# Fitting a nanobody to an Entamoeba nuclear matrix protein

How do you cover an oily patch that has charges scattered around it? Leucines and phenylalanines benefit from being hidden from water, but nearby aspartates pay for burial unless they find polar partners. That is the problem posed by this largely helical site on a putative serine/arginine regulated nuclear matrix protein from Entamoeba.

The target sequence: MFKGTSIEQDPHFSDKREKLKKSMTFPENFYQKVDFNKVNIEVMRAWITSKIIDILEVDDDILVNTIVGFIEENGNETDPRDLEIDLEAFLGDKTNEFVEELWGLCQMGEKSKDGIPECLKKAAEEREARKRRDKEKGGYQPKYRRTERSESRERNKKK

The starting nanobody: QLQLVESGGGLVQAGGSLRLSCTASGFTLVMGWFRQGPGKEREFVASILVRYGSTYYADSVKGRFTISRDNAKNTLYLQMNSLKSEDTAVYYCAANQQYKLGRWSSRGAYDYWGKGTRVTVSS

Backbone model:
């Protein structure tokens, strides 16, 4: 959730944000709204979690919840341009790719009967099968493993 | 409930060095240093994203100051080199236990503050 006291007390902040958005170039689909009532947000949470781990090599559930919370708070007014601007501090040069893929998936979920992007249905089935194999091996759980890797953007060996 | 305690301030001659410390009483996700000089507004100095190690500096201190953290001691540092008289200020440690999408150089991005430690740079 964005804490609004500094924004409400600094009117120049919102003006600068809007000028920045107008000066940047975004994919055309960023200007199309998504009806998030039609999107399965828990499937999107799972995708965001997996993608953040792939990018950062850290399971940062607080960052995932922050991203999902932004979508839930804004609903149908969710603006992916704000995400692209705000996530740069975390994702660096991977930010554009992440937000573009996220938005495309949200649009696919909106058009699907069950709110699940079709391309993610196969990945979800594979994830469930992997979880069953890991439980049968007794104890290793790679899917939500916490890793304290103290990585900086400039020092991340696995980026 | 998160408490931040600064230390390491003092009197130092121009051109000298000083290291500030800030010990946090609990977990943090973002930490930073601000300062308030005589008759001035509190201004941003430096910040660090704790889990990622990413740092950001005000232009006025870039190249002279280094923010860092000792995770084992839960302690934030500000190494200040090549000090100038205009660096004279009360330095405040700031932190947050949540991410706020937005600018980390803004006072509004930080919920927790220390009481400050005074740095005086004599000419």
């Amino acid at each position: 959730m964005f804490k609004g006291t500094s924004i409400e007390q600094d009117p120049h902040f919102s003006d600068k944000r809007e000028k920045l958005k107008k000066s940047m170039t975004f994919p055309e689909n960023f200007y199309q709204k998504v009806d998030f009532n039609k999107v399965n947000i828990e499937v999107m949470r799972a995708w965001i979690t997996s993608k953040i781990i792939d990018i950062l090599e850290v399971d940062d559930d607080i960052l995932v919840n922050t991203i999902v919370g932004f979508i839930e708070e804004n609903g149908n007014e969710t603006d992916p341009r704000d995400l692209e601007i705000d996530l740069e501090a975390f994702l660096g040069d991977k930010t554009n790719e992440f937000v573009e893929e996220l938005w495309g998936l949200c649009q696919m979920g909106e058009k699907s009967k069950d709110g699940i992007p079709e391309c993610l249905k196969k990945a979800a089935e594979e994830r469930e099968a992997r979880k069953r194999r890991d439980k049968e091996k007794g104890g290793y759980q790679p899917k939500y493993r916490r890793t304290e890797r103290s990585e900086s953007r400039e020092r991340n060996k696995k980026k | 409930q998160l408490q931040l305690v600064e230390s390491g301030g003092g009197l130092v001659q121009a051109g000298g060095s000083l290291r500030l410390s800030c010990t946090a009483s609990g977990f943090t996700l973002v930490m930073g240093w601000f300062r308030q000089g005589p008759g001035k507004e509190r201004e941003f100095v430096a910040s660090i994203l704790v889990r990622y190690g990413s740092t950001y500096y005000a232009d006025s201190v870039k190249g002279r100051f280094t923010i860092s953290r000792d995770n084992a001691k839960n302690t934030l540092y500000l190494q200040m080199n090549s000090l100038k008289s205009e660096d004279t200020a009360v330095y405040y440690c700031a932190a947050n236990q949540q991410y706020k999408l937005g600018r980390w150089s803004s006072r509004g991005a930080y919920d927790y503050w220390g009481k400050g430690t005074r740095v005086t740079v004599s000419s």

All structures and binding effects here are computed, not measured at the bench. Numbering runs sequentially along each chain, with no antibody scheme. Each step makes one replacement in the incumbent, the best design so far, and is judged against it.

## Around target D60 and I62

Binder L29 rests against target I62. What does L29D do to the interaction? It is predicted to loosen it greatly, and the variant finds no reliable pose. A charged carboxylate is probably a poor substitute for leucine beside a hydrocarbon side chain.

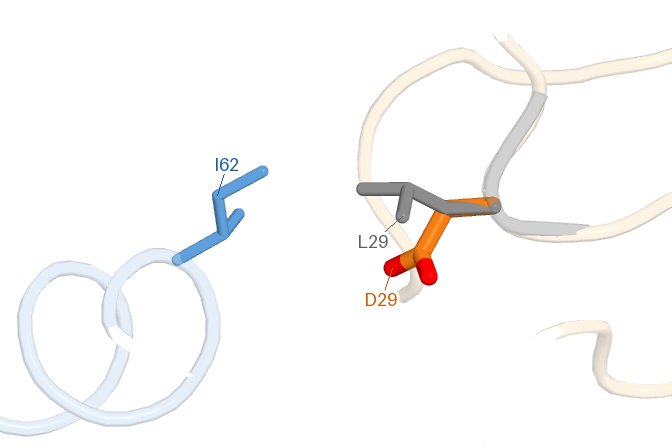
L29D beside target I62, with the variant laid onto the earlier pose; in close-ups the old side chain is gray, the new one orange and target residues blue. The close-ups each come from a single predicted structure, whose polar contacts are dashed; only those that persist from model to model count as bonds in the text.

Binder Y52 touches target L56 and D60 and hydrogen-bonds to the latter. Does the Y52W variant hold on as well? No, its modelled grip is far weaker, and its placement is uncertain. The bulkier indole may be unable to put a hydrogen-bond donor where tyrosine does.

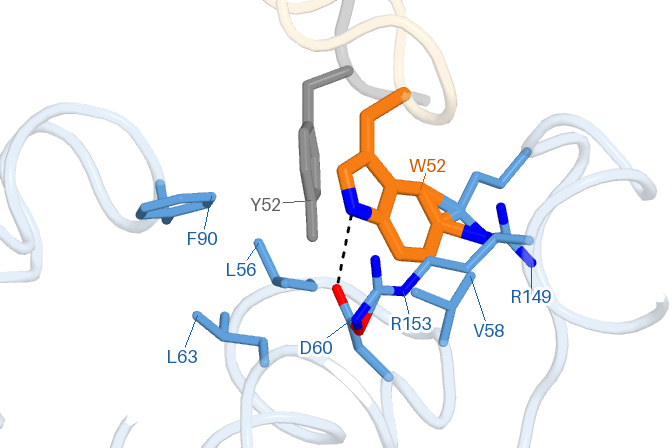
Y52W with target L56, D60, L63 and F90.

Binder Y99 also hydrogen-bonds to target D60, while lying across I62, L63, T66 and F90. What should we expect from Y99R? Binding is expected to fall sharply, with no dependable arrangement of the two proteins. Arginine could in principle pair with D60, but likely cannot replace a ring on this mostly nonpolar surface.

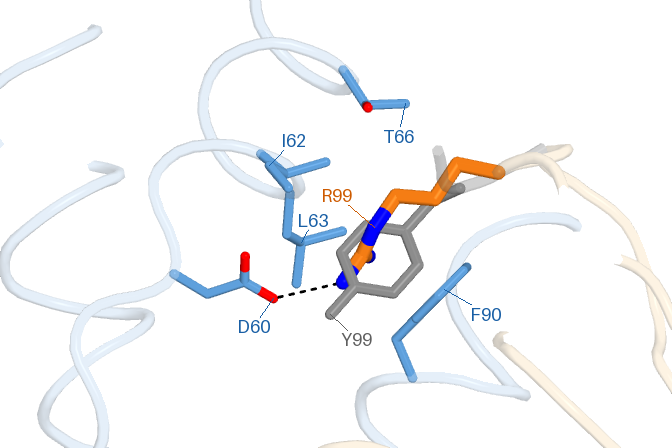
Y99R among target D60, I62, L63, T66 and F90.

Y52F removes the hydroxyl from the binder tyrosine that meets target L56 and D60. Does it weaken or strengthen the association? The prediction is a severe weakening, again without a trustworthy pose. Since the ring survives, this suggests that the hydrogen bond to D60 matters. The starting design remains the incumbent.

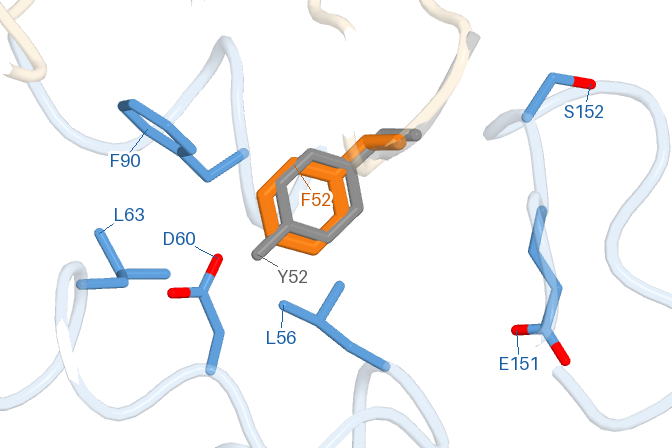
Y52F laid onto the earlier pose, near target L56, D60, L63 and F90.

## The long binding loop, from target F13 to F90

Binder R103, in the nanobody's third binding loop, leans on target F13. Is R103E a gain-of-affinity replacement? Yes, predicted affinity improves, and this variant becomes the incumbent.

The glutamate only grazes F13, but the binder shifts. Its S54 gains a hydrogen bond to the backbone of target A89, and its L101 reaches target F90, while its Y99 leaves target D60. The benefit may come from this reseating more than from any contact of the glutamate itself.

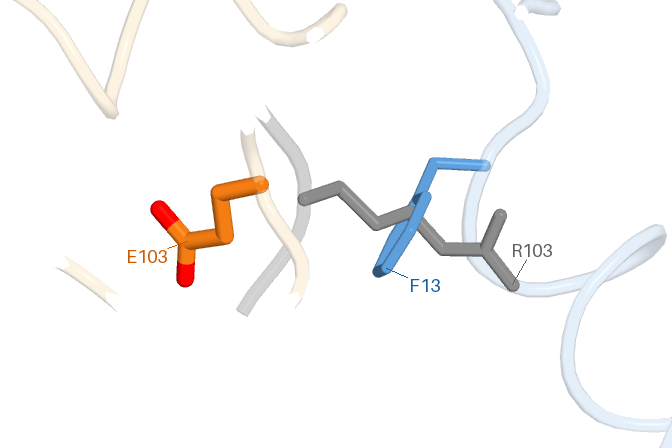
R103E beside target F13, with the old binder laid onto the new pose.

Binder Y99 now sits on target I62, L63, T66 and F90. What happens if we go with Y99F? Computed binding gets much weaker. The ring keeps those neighbours except L63, and as the pose moves, binder L49 loses target A89 and binder Y52 loses target L56. The hydroxyl may help position the binder, though no hydrogen bond in the incumbent accounts for so large an effect.

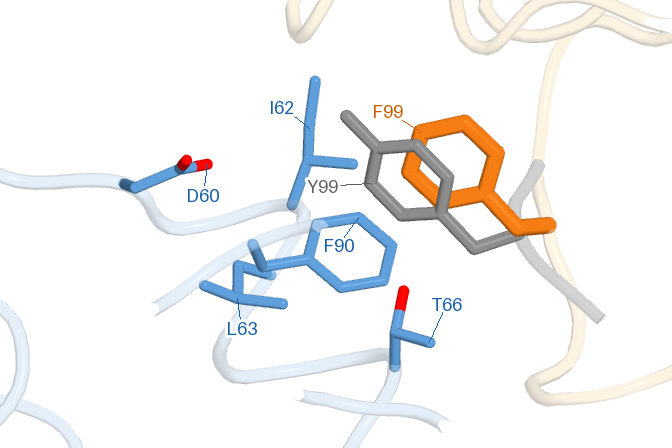
Y99F with target D60, I62, L63, T66 and F90.

Binder G102 makes a backbone hydrogen bond with target D86. How does G102Y affect the interaction? It loosens it in the model. The tyrosine merely brushes target R17 and D86. In the shifted pose, binder Y56 takes over the bond to target A89 and binder Y99 regains target D60, but binder Y52 and L101 lose target F90 and L87, respectively. Glycine's small size and flexibility probably suit this close approach.

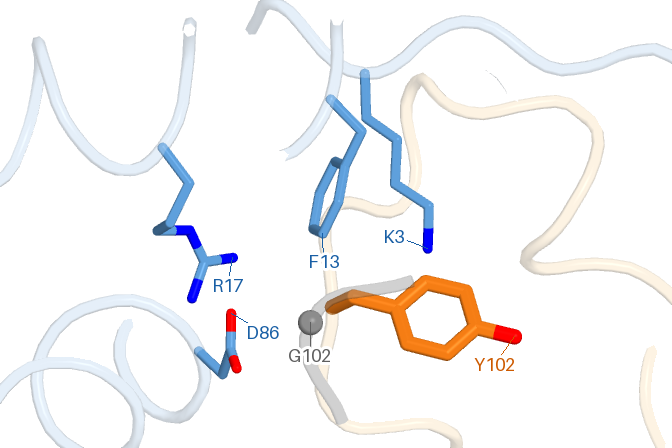
G102Y near target K3, F13, R17 and D86.

Binder S105 makes only glancing contact with target F13. Does the S105L variant hold on as well as the incumbent? No, it is predicted to hold less well. Leucine finds no lasting partner, and although binder Y56 gains a bond to the backbone of target A89, binder L101 slips off target F90. The added bulk seems to move the binder without supplying packing of its own.

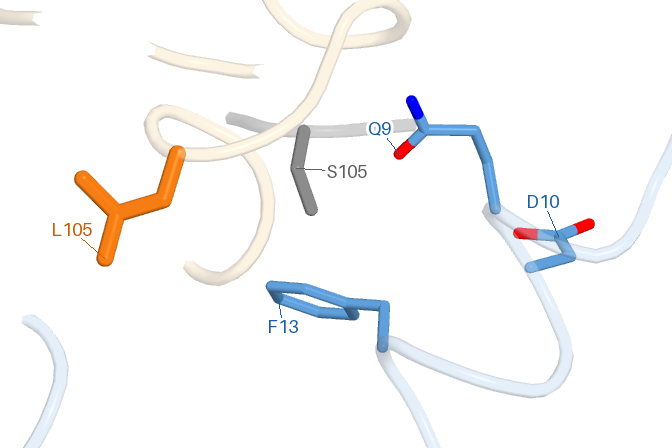
S105L near target Q9, D10 and F13.

Binder W104 lies against target F90. What is the expected effect of W104F? It is expected to diminish binding. The smaller ring touches both A89 and F90 on the target, but the pose changes and binder S54 loses its hydrogen bond to A89. That loss may outweigh the new packing.

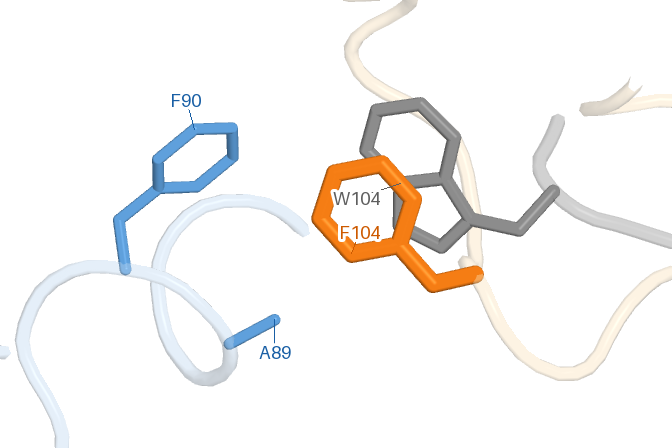
W104F beside target A89 and F90.

Binder A109 has no persistent contact with the target. Does A109G weaken or strengthen the association? It strengthens the modelled association and joins R103E in the incumbent. Glycine makes no steady contact either, so the contacts do not explain the gain. The pose does shift, perhaps because the loop has more freedom to settle.

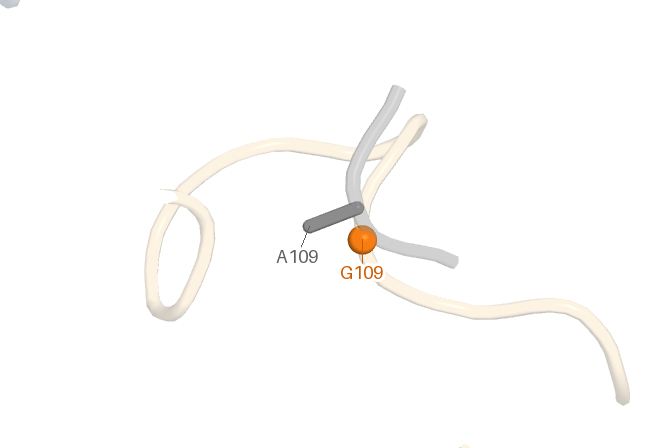
A109G, with no target residue close enough to be drawn.

## Between the target's D10 loop and its helices

Binder E103 now lacks a steady partner. Does E103Y raise affinity? Yes, computed affinity improves, and the tyrosine is carried forward. It hydrogen-bonds to target D10 and nestles against D10 and P11, while the adjusted pose gives binder L101 a backbone hydrogen bond with target H12. Tyrosine plausibly suits this loop by offering both a donor for the aspartate and a flat face for the proline.

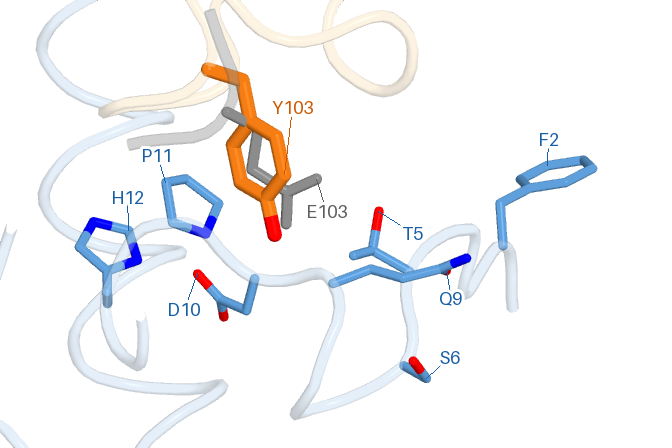
E103Y with target Q9, D10, P11 and H12.

With binder Y103 settled on target D10 and P11, what happens if we try Y103L? Predicted binding gets far weaker. Leucine only skims target I7 and F13, the pose moves, and the bond between binder L101 and target H12 disappears. Hydrophobicity alone appears insufficient here.

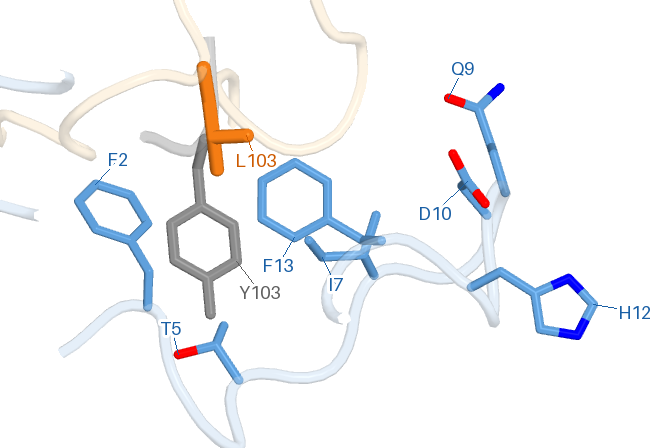
Y103L near target I7, D10, H12 and F13.

Binder Y52 now contacts target L56 and F90 and still hydrogen-bonds to D60. What does Y52D do to the interaction? It loosens it drastically in the prediction, leaving no credible pose. Aspartate removes the ring and probably repels D60. Together with the tryptophan and phenylalanine results, this points to a need for both tyrosine's shape and its hydroxyl.

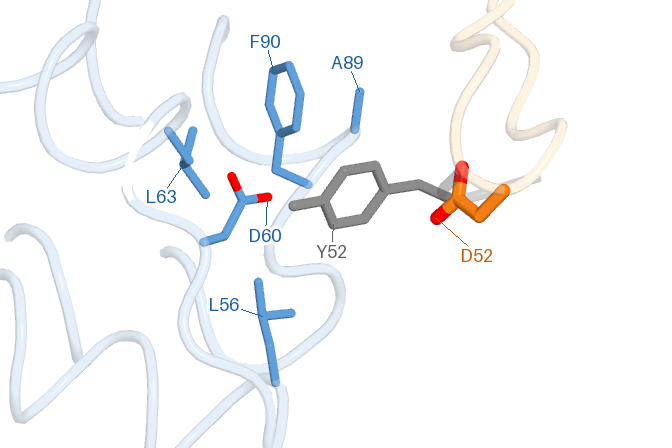
Y52D among target L56, D60, L63, A89 and F90.

Binder W104 still rests on target F90, in an incumbent that now carries Y103 and G109. Does a W104F variant hold on as well in this setting? Yes, and it is predicted to hold even better, so it becomes the incumbent.

Phenylalanine keeps the F90 contact, and this time the pose and the binder's S54 hydrogen bond survive. Binder Y56 gains target A89 and binder Y103 gains target H12, although binder Y99 loses target L63. The intervening replacements may let the loop accommodate the smaller ring, but neither can be singled out.

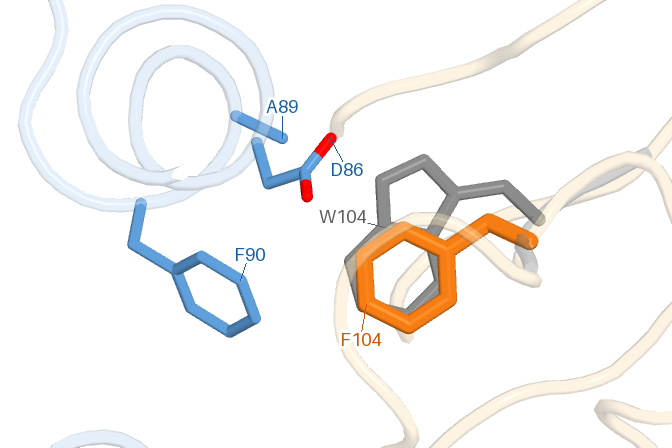
W104F with target D86, A89 and F90.

Binder Y103 now spans target D10, P11 and H12, keeping its hydrogen bond to D10. What effect should Y103I have? It is expected to diminish binding greatly. Isoleucine settles against target I7 and F13 instead. As the binder shifts, its Y99 and L101 pick up target L63 and I67, but its L49 and S54 let go of target A89. As with leucine, an aliphatic side chain apparently cannot replace a hydrogen-bonding ring.

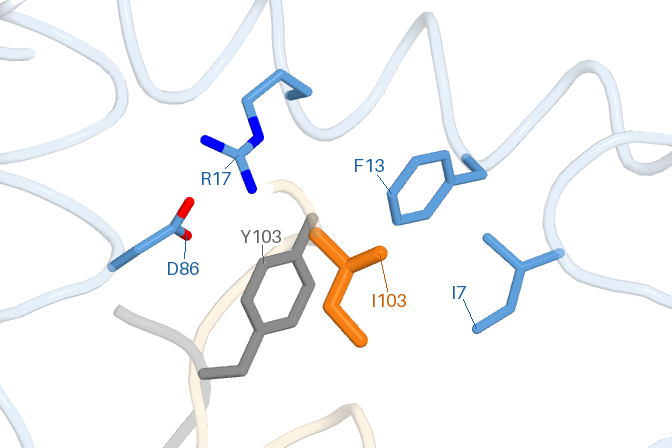
Y103I near target I7, F13, R17 and D86, with the old binder laid onto the new pose.

## The whole interface

The best design in the series carries R103Y, W104F and A109G, and its predicted binding is far better than that of the start.

Its sequence: QLQLVESGGGLVQAGGSLRLSCTASGFTLVMGWFRQGPGKEREFVASILVRYGSTYYADSVKGRFTISRDNAKNTLYLQMNSLKSEDTAVYYCAANQQYKLGYFSSRGGYDYWGKGTRVTVSS

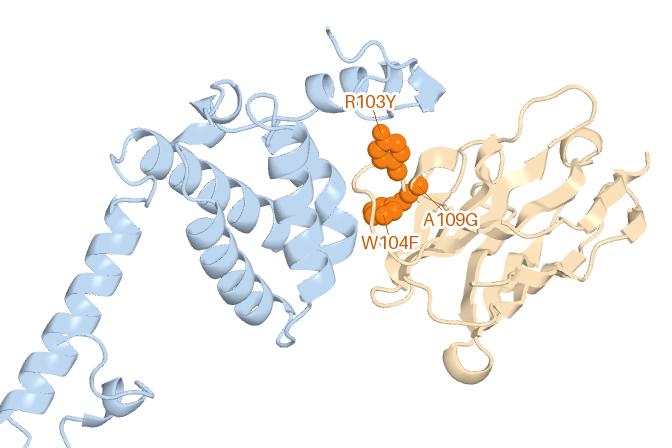
The final complex, with the target pale blue, the binder pale orange and side chains that differ from the start as orange spheres.

The predictions favor a nonpolar centre in which binder L49, Y52, Y99, L101 and F104 gather around target F90, with binder L29 covering target I62. Polar contacts surround it: binder R51 and R107 form salt bridges with target D60 and E8, and binder S54 bonds to the backbone of target A89.

On the binder, they favor tyrosine at 52 and 103, where it both packs and hydrogen-bonds to an aspartate, and at 99, where even phenylalanine falls well short. Glycine is preferred to the alternatives tried at 102 and 109, while the better ring at 104 depends on the rest of the loop. They argue against charges at 29, 52 and 99, extra bulk at 102 and 105, and aliphatic side chains at 103.